# Side-chain replacements in a minibinder against a 2Fe-2S ferredoxin

The target is a 2Fe-2S ferredoxin from Micrococcales.

Target sequence: MPTVRFTTPQGDVKEIGASDGENLMKIAVQNGLPGIEGECGGEMNCATCHVYITEPWKSRMRSASVDENDLLEFDDKVCADSRLGCQVKVTAALDGMDVAIP

Starting binder sequence: SLDRLRRFLEAEIERLRREFRERARDIEDEEFMRVFGYMASKLSRIALHQFGLKGRPPTEREVESTVRNFRDFFEKAFENELRKIREEMRRRQ

Structure prediction before any mutation:
């Protein structure tokens, strides 16, 4: 069972277990993490989906699609580590992944 | 097909245009419509494209959540753009 280490906007770290292949944002919403709201169905339509994912996990996941990058460019906090969390599936290869909430 | 989603997105875009035009009276009409039009076009295309990939028409619940999320994202993104435009306007004075 892979685990994800969320760092909240307040700086608190929460470790949450996930099922293999589970949507990152569904995990966050189901566990009531601060800074994460709304329903996210994996269609890039969640306003609170923006997260930071650094190496080594960044390179272990599929690159962001053109649509994802286009959406991120409208966010003034975008950087090289930005992803839309609804586009990230938590797999065994991502066990222990650090995810920062902006 | 995606016709229902498209129509609801178009209605939401018009509502957003009216609301933001009122909140952004300090911004010249041509620049407002350029930035608003670009954002509305790109964001609606993405929403429709993402649903098109599913290969089935959206349910009523999916239309509702998509339109709600579109509105929420648009509001945040456009407020950021307005802030940038206003800062540039101040620098030119």
């Amino acid at each position: 069972m892979p685990t994800v280490r969320f760092t909240t906007p307040q700086g608190d770290v929460k470790e949450i277990g996930a099922s293999d292949g589970e949507n990152l944002m569904k995990i966050a919403v189901q566990n009531g993490l601060p800074g994460i709201e709304g329903e996210c169905g994996g269609e890039m339509n969640c306003a609170t989906c923006h997260v930071y994912i650094t190496e080594p996990w960044k390179s272990r996941m599929r690159s962001a699609s053109v649509d994802e990058n286009d959406l991120l460019e409208f966010d003034d906090k975008v950087c090289a580590d930005s992803r839309l969390g609804c586009q990230v599936k938590v797999t065994a290869a991502l066990d222990g992944m650090d995810v920062a909430i902006p | 097909s995606l016709d229902r989603l498209r129509r609801f997105l178009e209605a939401e875009i018009e509502r957003l245009r009216r609301e933001f035009r009122e909140r952004a009276r300090d911004i010249e009409d041509e620049e407002f419509m350029r930035v608003f039009g670009y954002m509305a076009s790109k964001l609606s295309r993405i929403a429709l494209h993402q649903f098109g990939l599913k290969g089935r028409p959206p349910t009523e619940r999916e239309v509702e959540s998509t339109v709600r999320n579109f509105r929420d994202f648009f509001e945040k993104a456009f407020e950021n753009e307005l802030r940038k435009i206003r800062e540039e306007m101040r620098r030119r004075q």

All structures and binding effects described here are inferred by computation rather than measured.

## Binder helix 3 and the facing loops

Here's my read on the binder replacements p.Thr66Arg and p.Phe73Tyr: probably a large gain in predicted affinity. Binder Thr66 hydrogen-bonds to target Asn45; the arginine holds Asn45 through its own backbone and reaches target Glu43 with a salt bridge. At binder position 73, tyrosine keeps the ring against target Ala47, Leu71 and Phe74 and adds hydrogen bonds to the backbone of Leu71 and Asp75. Both changes make chemical sense, and I cannot divide the credit. This mutant becomes the working design.

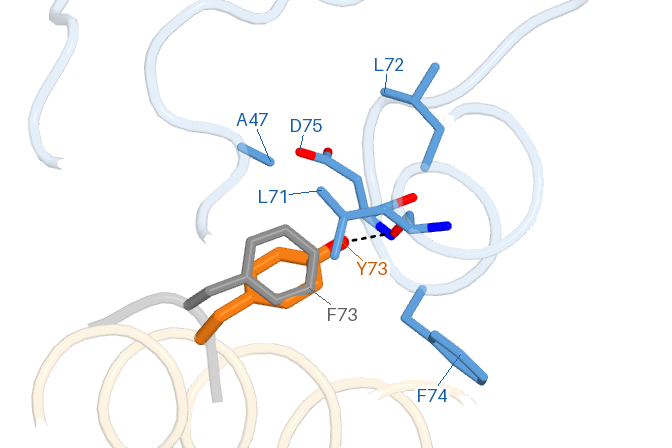
The p.Phe73Tyr site, with the old side chain gray, the new one orange, and target Ala47, Leu71, Leu72, Phe74 and Asp75 blue. Each close-up shows one of several predicted models, with close polar atoms joined by dashes; the description keeps to bonds found in a majority of the models.

In the mutant with p.Phe20Leu and p.Asn80Gln, predicted recognition of the target is poorer. Binder Gln80 lies against target Asp76, as the asparagine does, and adds a hydrogen bond to its backbone. Binder position 20, on helix 1, has no lasting target contact with either residue. These contacts do not explain the loss, and neither replacement is kept.

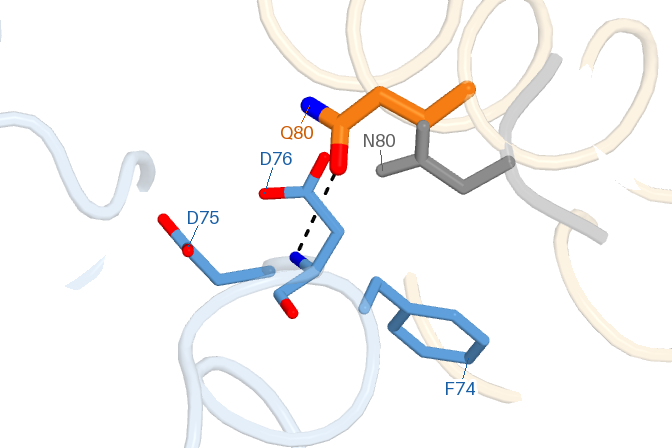
The p.Asn80Gln site beside target Phe74, Asp75 and Asp76.

For p.His49Asn with p.Arg83Tyr, modelled binding deteriorates. Binder Asn49 preserves the histidine's hydrogen bond to target Asp67, but the neighboring binder Gln50 loses its own. Binder Arg83 only grazes target Asp76, and tyrosine finds no stable partner. The cost could lie in the disturbed bonding at Asp67 or in removing a positive charge near an acidic surface. The working design stands.

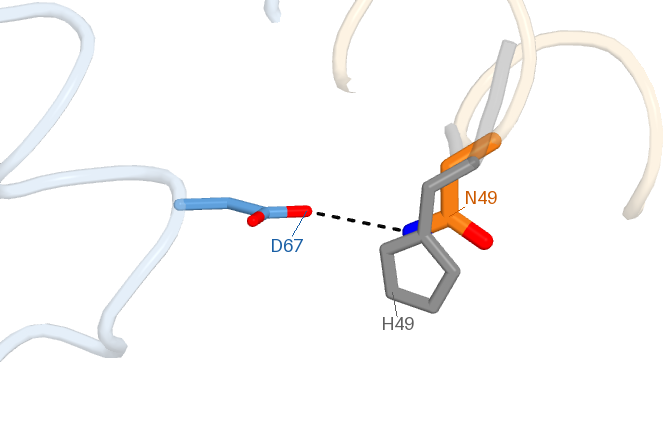
The p.His49Asn site with target Asp67.

It seems that p.Gln50Arg and p.Asn80Thr, placed in the working design, are strongly unfavorable to predicted binding. Binder Gln50 normally rests on target Met44 and hydrogen-bonds to Asp67, while binder Asn80 meets target Asp76. The mutant cannot be placed reliably on the target, so I have no new contacts to interpret. Extra positive charge is evidently no guarantee against this acidic protein, and the pair is dropped.

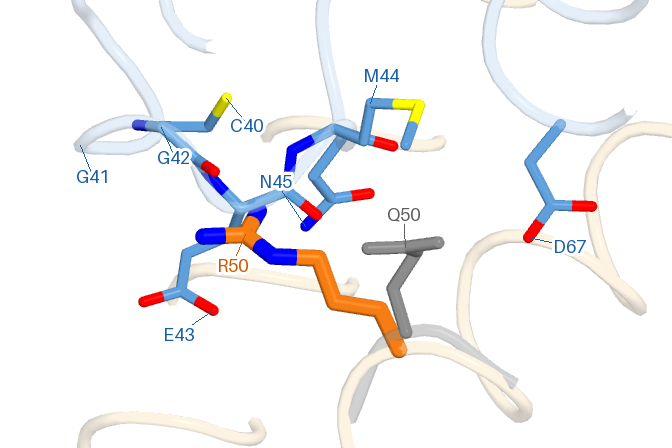
The p.Gln50Arg site, overlaid on the earlier design's pose, with target Cys40 through Asn45 and Asp67.

My read on p.Asp29Glu, p.Arg66Thr and p.Tyr73Phe together is a large loss in predicted affinity. Binder Thr66 gives up the salt bridge to target Glu43 and merely brushes Asn45. Binder Phe73 retains the ring contacts but has no hydroxyl for the target backbone at Leu71 and Asp75. Since binder position 29 makes no persistent contact, the reversions are the likely cause. The working design keeps Arg66 and Tyr73.

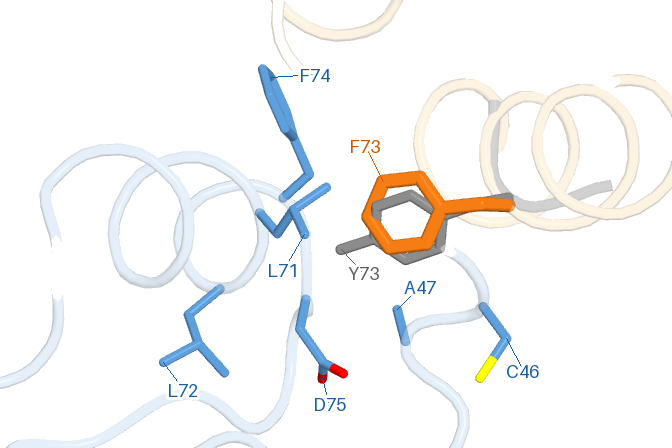
The p.Tyr73Phe site among target Cys46, Ala47, Leu71, Leu72, Phe74 and Asp75.

## Along the target helix, from Asp67 to Phe74

With p.Met39Val and p.Ile46Val, recognition of the target is predicted to be better. Binder Val39 touches target Phe74, as methionine does, and binder Val46 keeps target Asp67 and Leu71 while letting go of Asp70. Elsewhere, binder Arg66 gains a hydrogen bond to the target's Glu43 backbone and binder Glu81 reaches Phe74, although binder Tyr73 loses its bond to target Asp75. Smaller hydrophobic side chains may let the helices settle more comfortably. Both valines enter the working design.

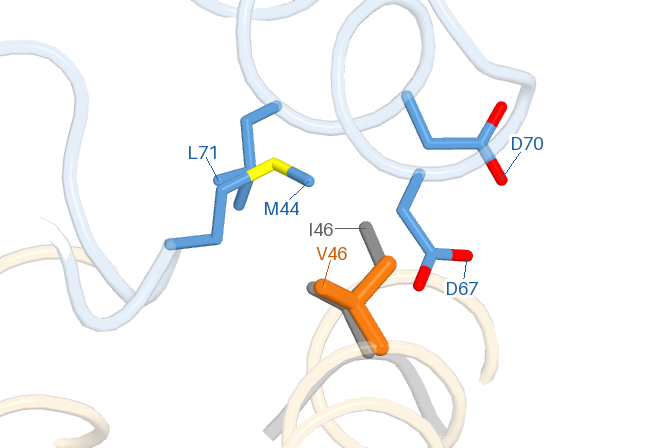
The p.Ile46Val site facing target Met44, Asp67, Asp70 and Leu71.

For the mutant carrying p.Val39Gln and p.Arg66Asp, binding is expected to deteriorate sharply. No trustworthy complex emerges, so I can only reason from the old contacts. Glutamine would bring a polar amide to the valine's place against target Phe74, and aspartate would put a negative charge where arginine pairs with target Glu43. Either could be damaging, and both are discarded.

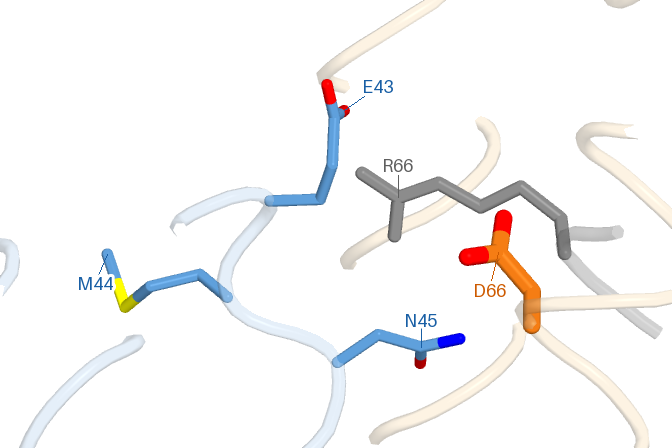
The p.Arg66Asp site, overlaid on the earlier design's pose, with target Glu43, Met44 and Asn45.

Placed in the working design, p.His49Gln and p.Ala77Glu seem highly unfavorable to modelled binding. Beforehand, binder His49 leans on target Asp67 and hydrogen-bonds to it, and binder Ala77 sits against target Phe74. Afterward, the binder's position is uncertain. I suspect a bulky carboxylate fits badly where a methyl group meets an aromatic ring, though losing the histidine may also matter. Neither change goes forward.

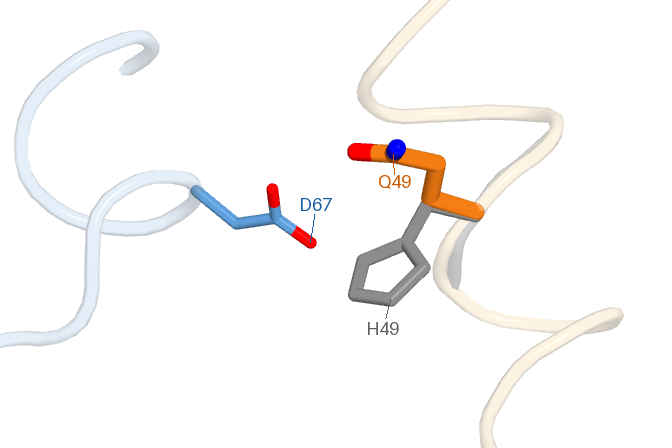
The p.His49Gln site, overlaid on the earlier design's pose, with target Asp67.

Here's my read on p.Ala47Thr, p.Glu75Arg and p.Glu81Lys: probably no real difference in computed affinity. Binder Thr47 turns a glancing contact with target Asn45 into a hydrogen bond, while binder Arg66 loses its bond to the target's Glu43 backbone. Binder position 75 stays out of regular contact. Binder Lys81 touches target Phe74 just as glutamate does, which suggests that this contact depends little on charge. The working design is unchanged.

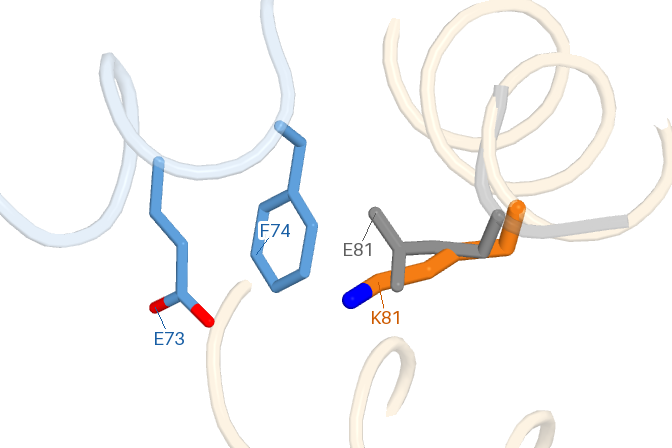
The p.Glu81Lys site beside target Glu73 and Phe74.

In the p.Val39His and p.Arg45Pro mutant, predicted recognition is far poorer. Binder Arg45 ordinarily forms salt bridges with target Asp67 and Asp70; proline cannot, and it is also liable to distort helix 2. Histidine would set a larger, more polar group where binder Val39 meets target Phe74. Without a dependable model of the complex these remain inferences, and the mutant is set aside.

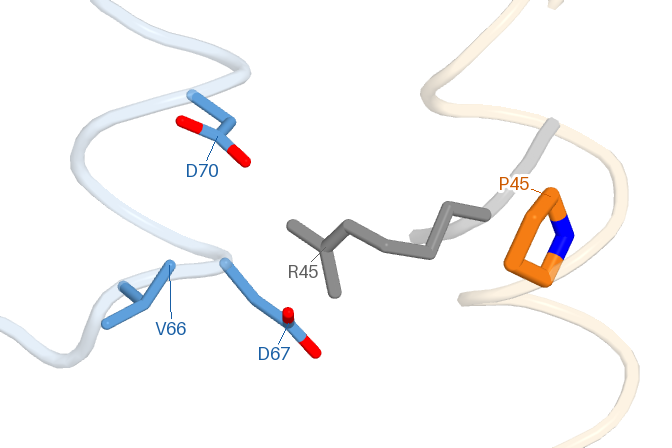
The p.Arg45Pro site opposite target Val66, Asp67 and Asp70.

## Around the target loop, from Glu43 to Ala47

For p.Ala47Thr and p.Glu75Arg on their own, predicted binding persists essentially unchanged. Binder Thr47 again hydrogen-bonds to target Asn45, which alanine hardly reaches, and binder Arg75 again finds no regular partner. An added hydrogen bond therefore need not improve a design. Comparison with the earlier triple mutant also suggests that p.Glu81Lys makes little difference. The pair is not adopted.

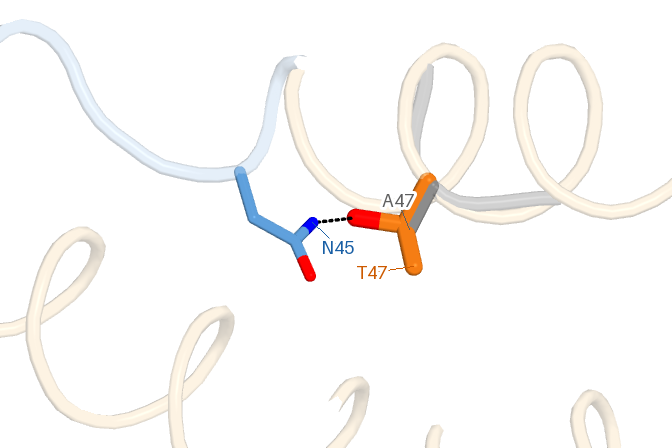
The p.Ala47Thr site with target Asn45.

It seems that p.Lys54Glu with p.Phe70Leu is very unfavorable to computed binding. The salt bridge from binder Lys54 to target Glu43 gives way to neighboring negative charges. Binder Arg66 and Tyr73 also lose their hydrogen bonds to the target backbone at Glu43 and Leu71, and new contacts, including binder Lys76 with target Asp75, do not compensate. Repulsion is the simplest explanation, but binder Phe70, though not a regular contact, might support the fold. Both original residues stay.

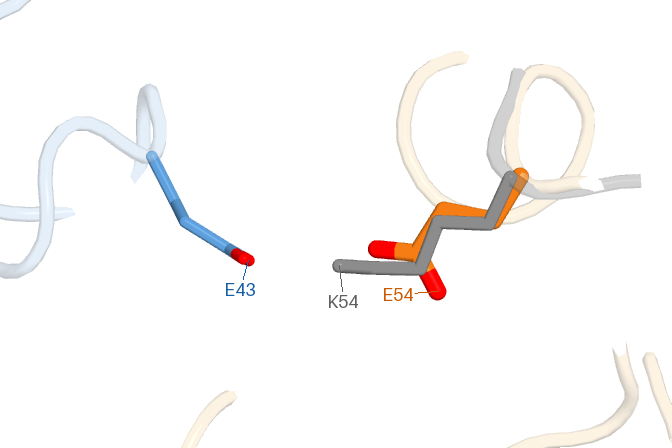
The p.Lys54Glu site with target Glu43.

I read p.Gln50Val, p.Phe70Ser and p.Lys84His as a large loss in predicted affinity. The mutant has no convincing placement on the target. Valine cannot reproduce the hydrogen bond from binder Gln50 to target Asp67, and serine removes a ring that may brace the binder internally; binder Lys84 has only a faint contact with target Glu73 to lose. Both mutants replacing Gln50 fare badly, though neither isolates it. The working design is retained.

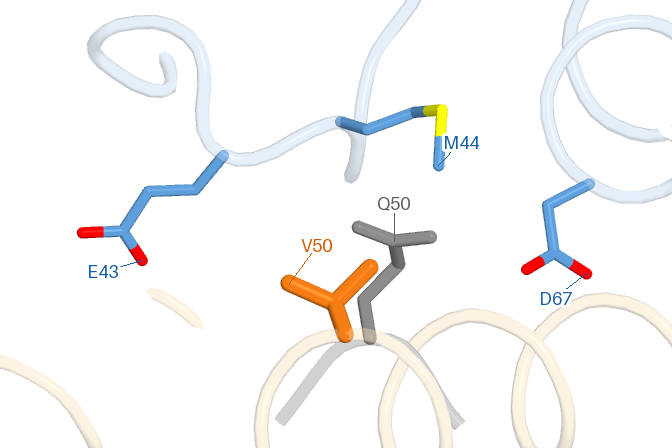
The p.Gln50Val site near target Glu43, Met44 and Asp67.

With p.Asn69Ser, p.Glu81Leu and p.Lys84Asn, modelled recognition is poorer. Where binder Asn69 simply rests against target Asn45, serine adds hydrogen bonds to its side chain and backbone. Binder Leu81 maintains contact with target Phe74, and binder Asn84 loses the light touch on target Glu73. Meanwhile, binder Tyr73 switches its hydrogen bond from the target backbone at Leu71 to Cys46. That may signal a less favorable seating, but the contacts give no clear cause. None of these is kept.

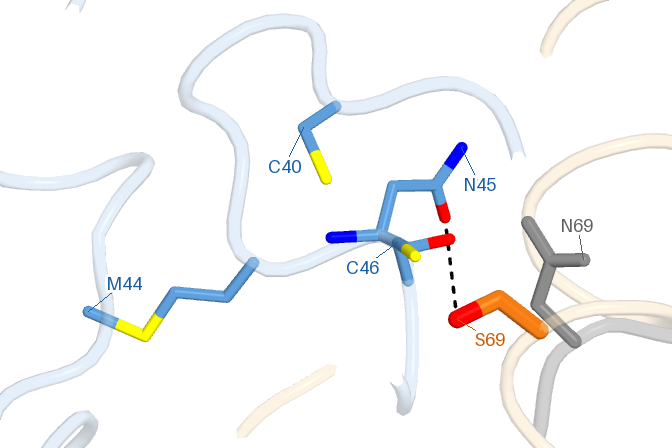
The p.Asn69Ser site beside target Cys40, Met44, Asn45 and Cys46.

For p.Arg45Glu with p.Tyr73Ile, binding is predicted to deteriorate. Binder Glu45 forfeits the salt bridges to target Asp67 and Asp70, and binder Lys42 loses its bridge to target Glu73. Binder Ile73 lies against target Asn45, Cys46 and Ala47 but no longer touches or hydrogen-bonds to Leu71. Both replacements plausibly loosen the modelled hold on the target helix, and neither is carried forward.

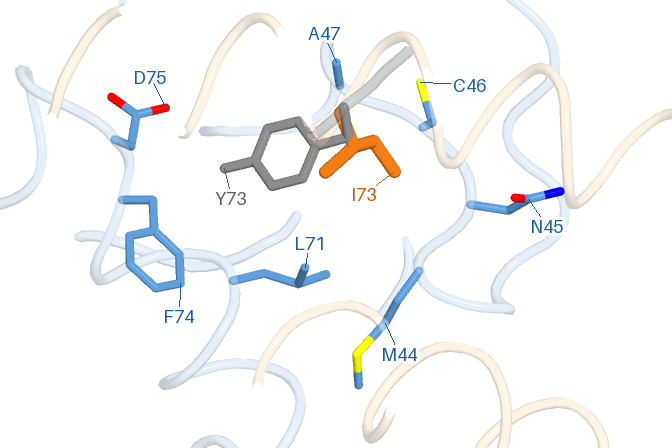
The p.Tyr73Ile site among target Met44 through Ala47, Leu71, Phe74 and Asp75.

It seems that p.Asp26Glu, p.Ala47Thr and p.Phe51Gln, placed in the working design, are favorable to predicted binding. Binder Thr47 once more replaces a marginal contact with a hydrogen bond to target Asn45, but that bond brings no net gain in the mutants containing p.Glu75Arg. Binder positions 26 and 51 lack persistent target contacts before and after, so the contacts alone do not explain the improvement. All three replacements join the working design.

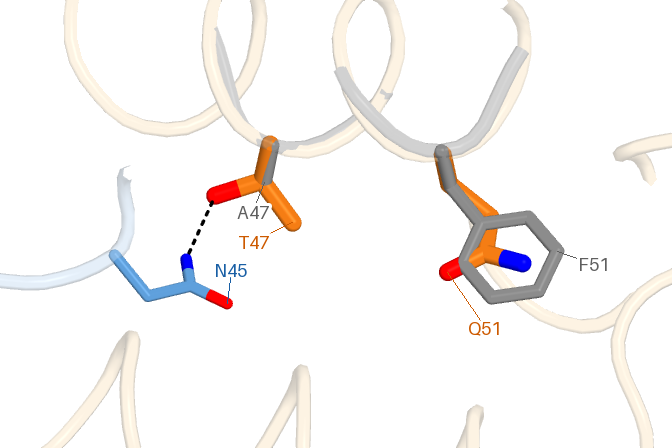
The p.Ala47Thr and p.Phe51Gln sites with target Asn45.

## The interface as a whole

The best design carries p.Asp26Glu, p.Met39Val, p.Ile46Val, p.Ala47Thr, p.Phe51Gln, p.Thr66Arg and p.Phe73Tyr. Its predicted binding is far better than that of the starting design, and its interface is modelled with confidence.

Final binder sequence: SLDRLRRFLEAEIERLRREFRERAREIEDEEFMRVFGYVASKLSRVTLHQQGLKGRPPTEREVESRVRNFRDYFEKAFENELRKIREEMRRRQ

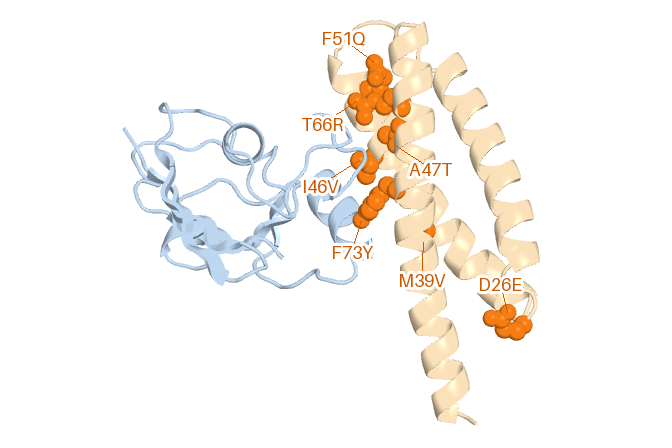
The whole final complex, with the target pale blue, the binder pale orange and the side chains that differ from the start as orange spheres.

The predictions favor a hydrophobic center bordered by positive charge, with the caveat that every mutant changes several residues together. Compact binder side chains at Val39, Val46 and Ala77, along with Tyr38 and Leu43, cover the target's Leu71 and Phe74 patch. Tyrosine suits binder position 73, where it offers both a ring and a hydrogen bond to the target's Leu71 backbone.

Around this center, the favored binder pairs Lys42 and Arg45 with the acidic stretch of target Asp67, Asp70 and Glu73, and its Lys54 and Arg66 with target Glu43. It keeps His49 and Gln50 as hydrogen-bond partners for target Asp67. Threonine at binder position 47 is compatible with target Asn45, and binder position 81 tolerates either charge.

The predictions disfavor mutants with acidic residues at binder positions 45, 54 or 66, larger polar residues at 39 or 77, replacements of His49 or Gln50, or proline within helix 2. They also favor preserving the established contacts over adding hydrogen bonds at their expense.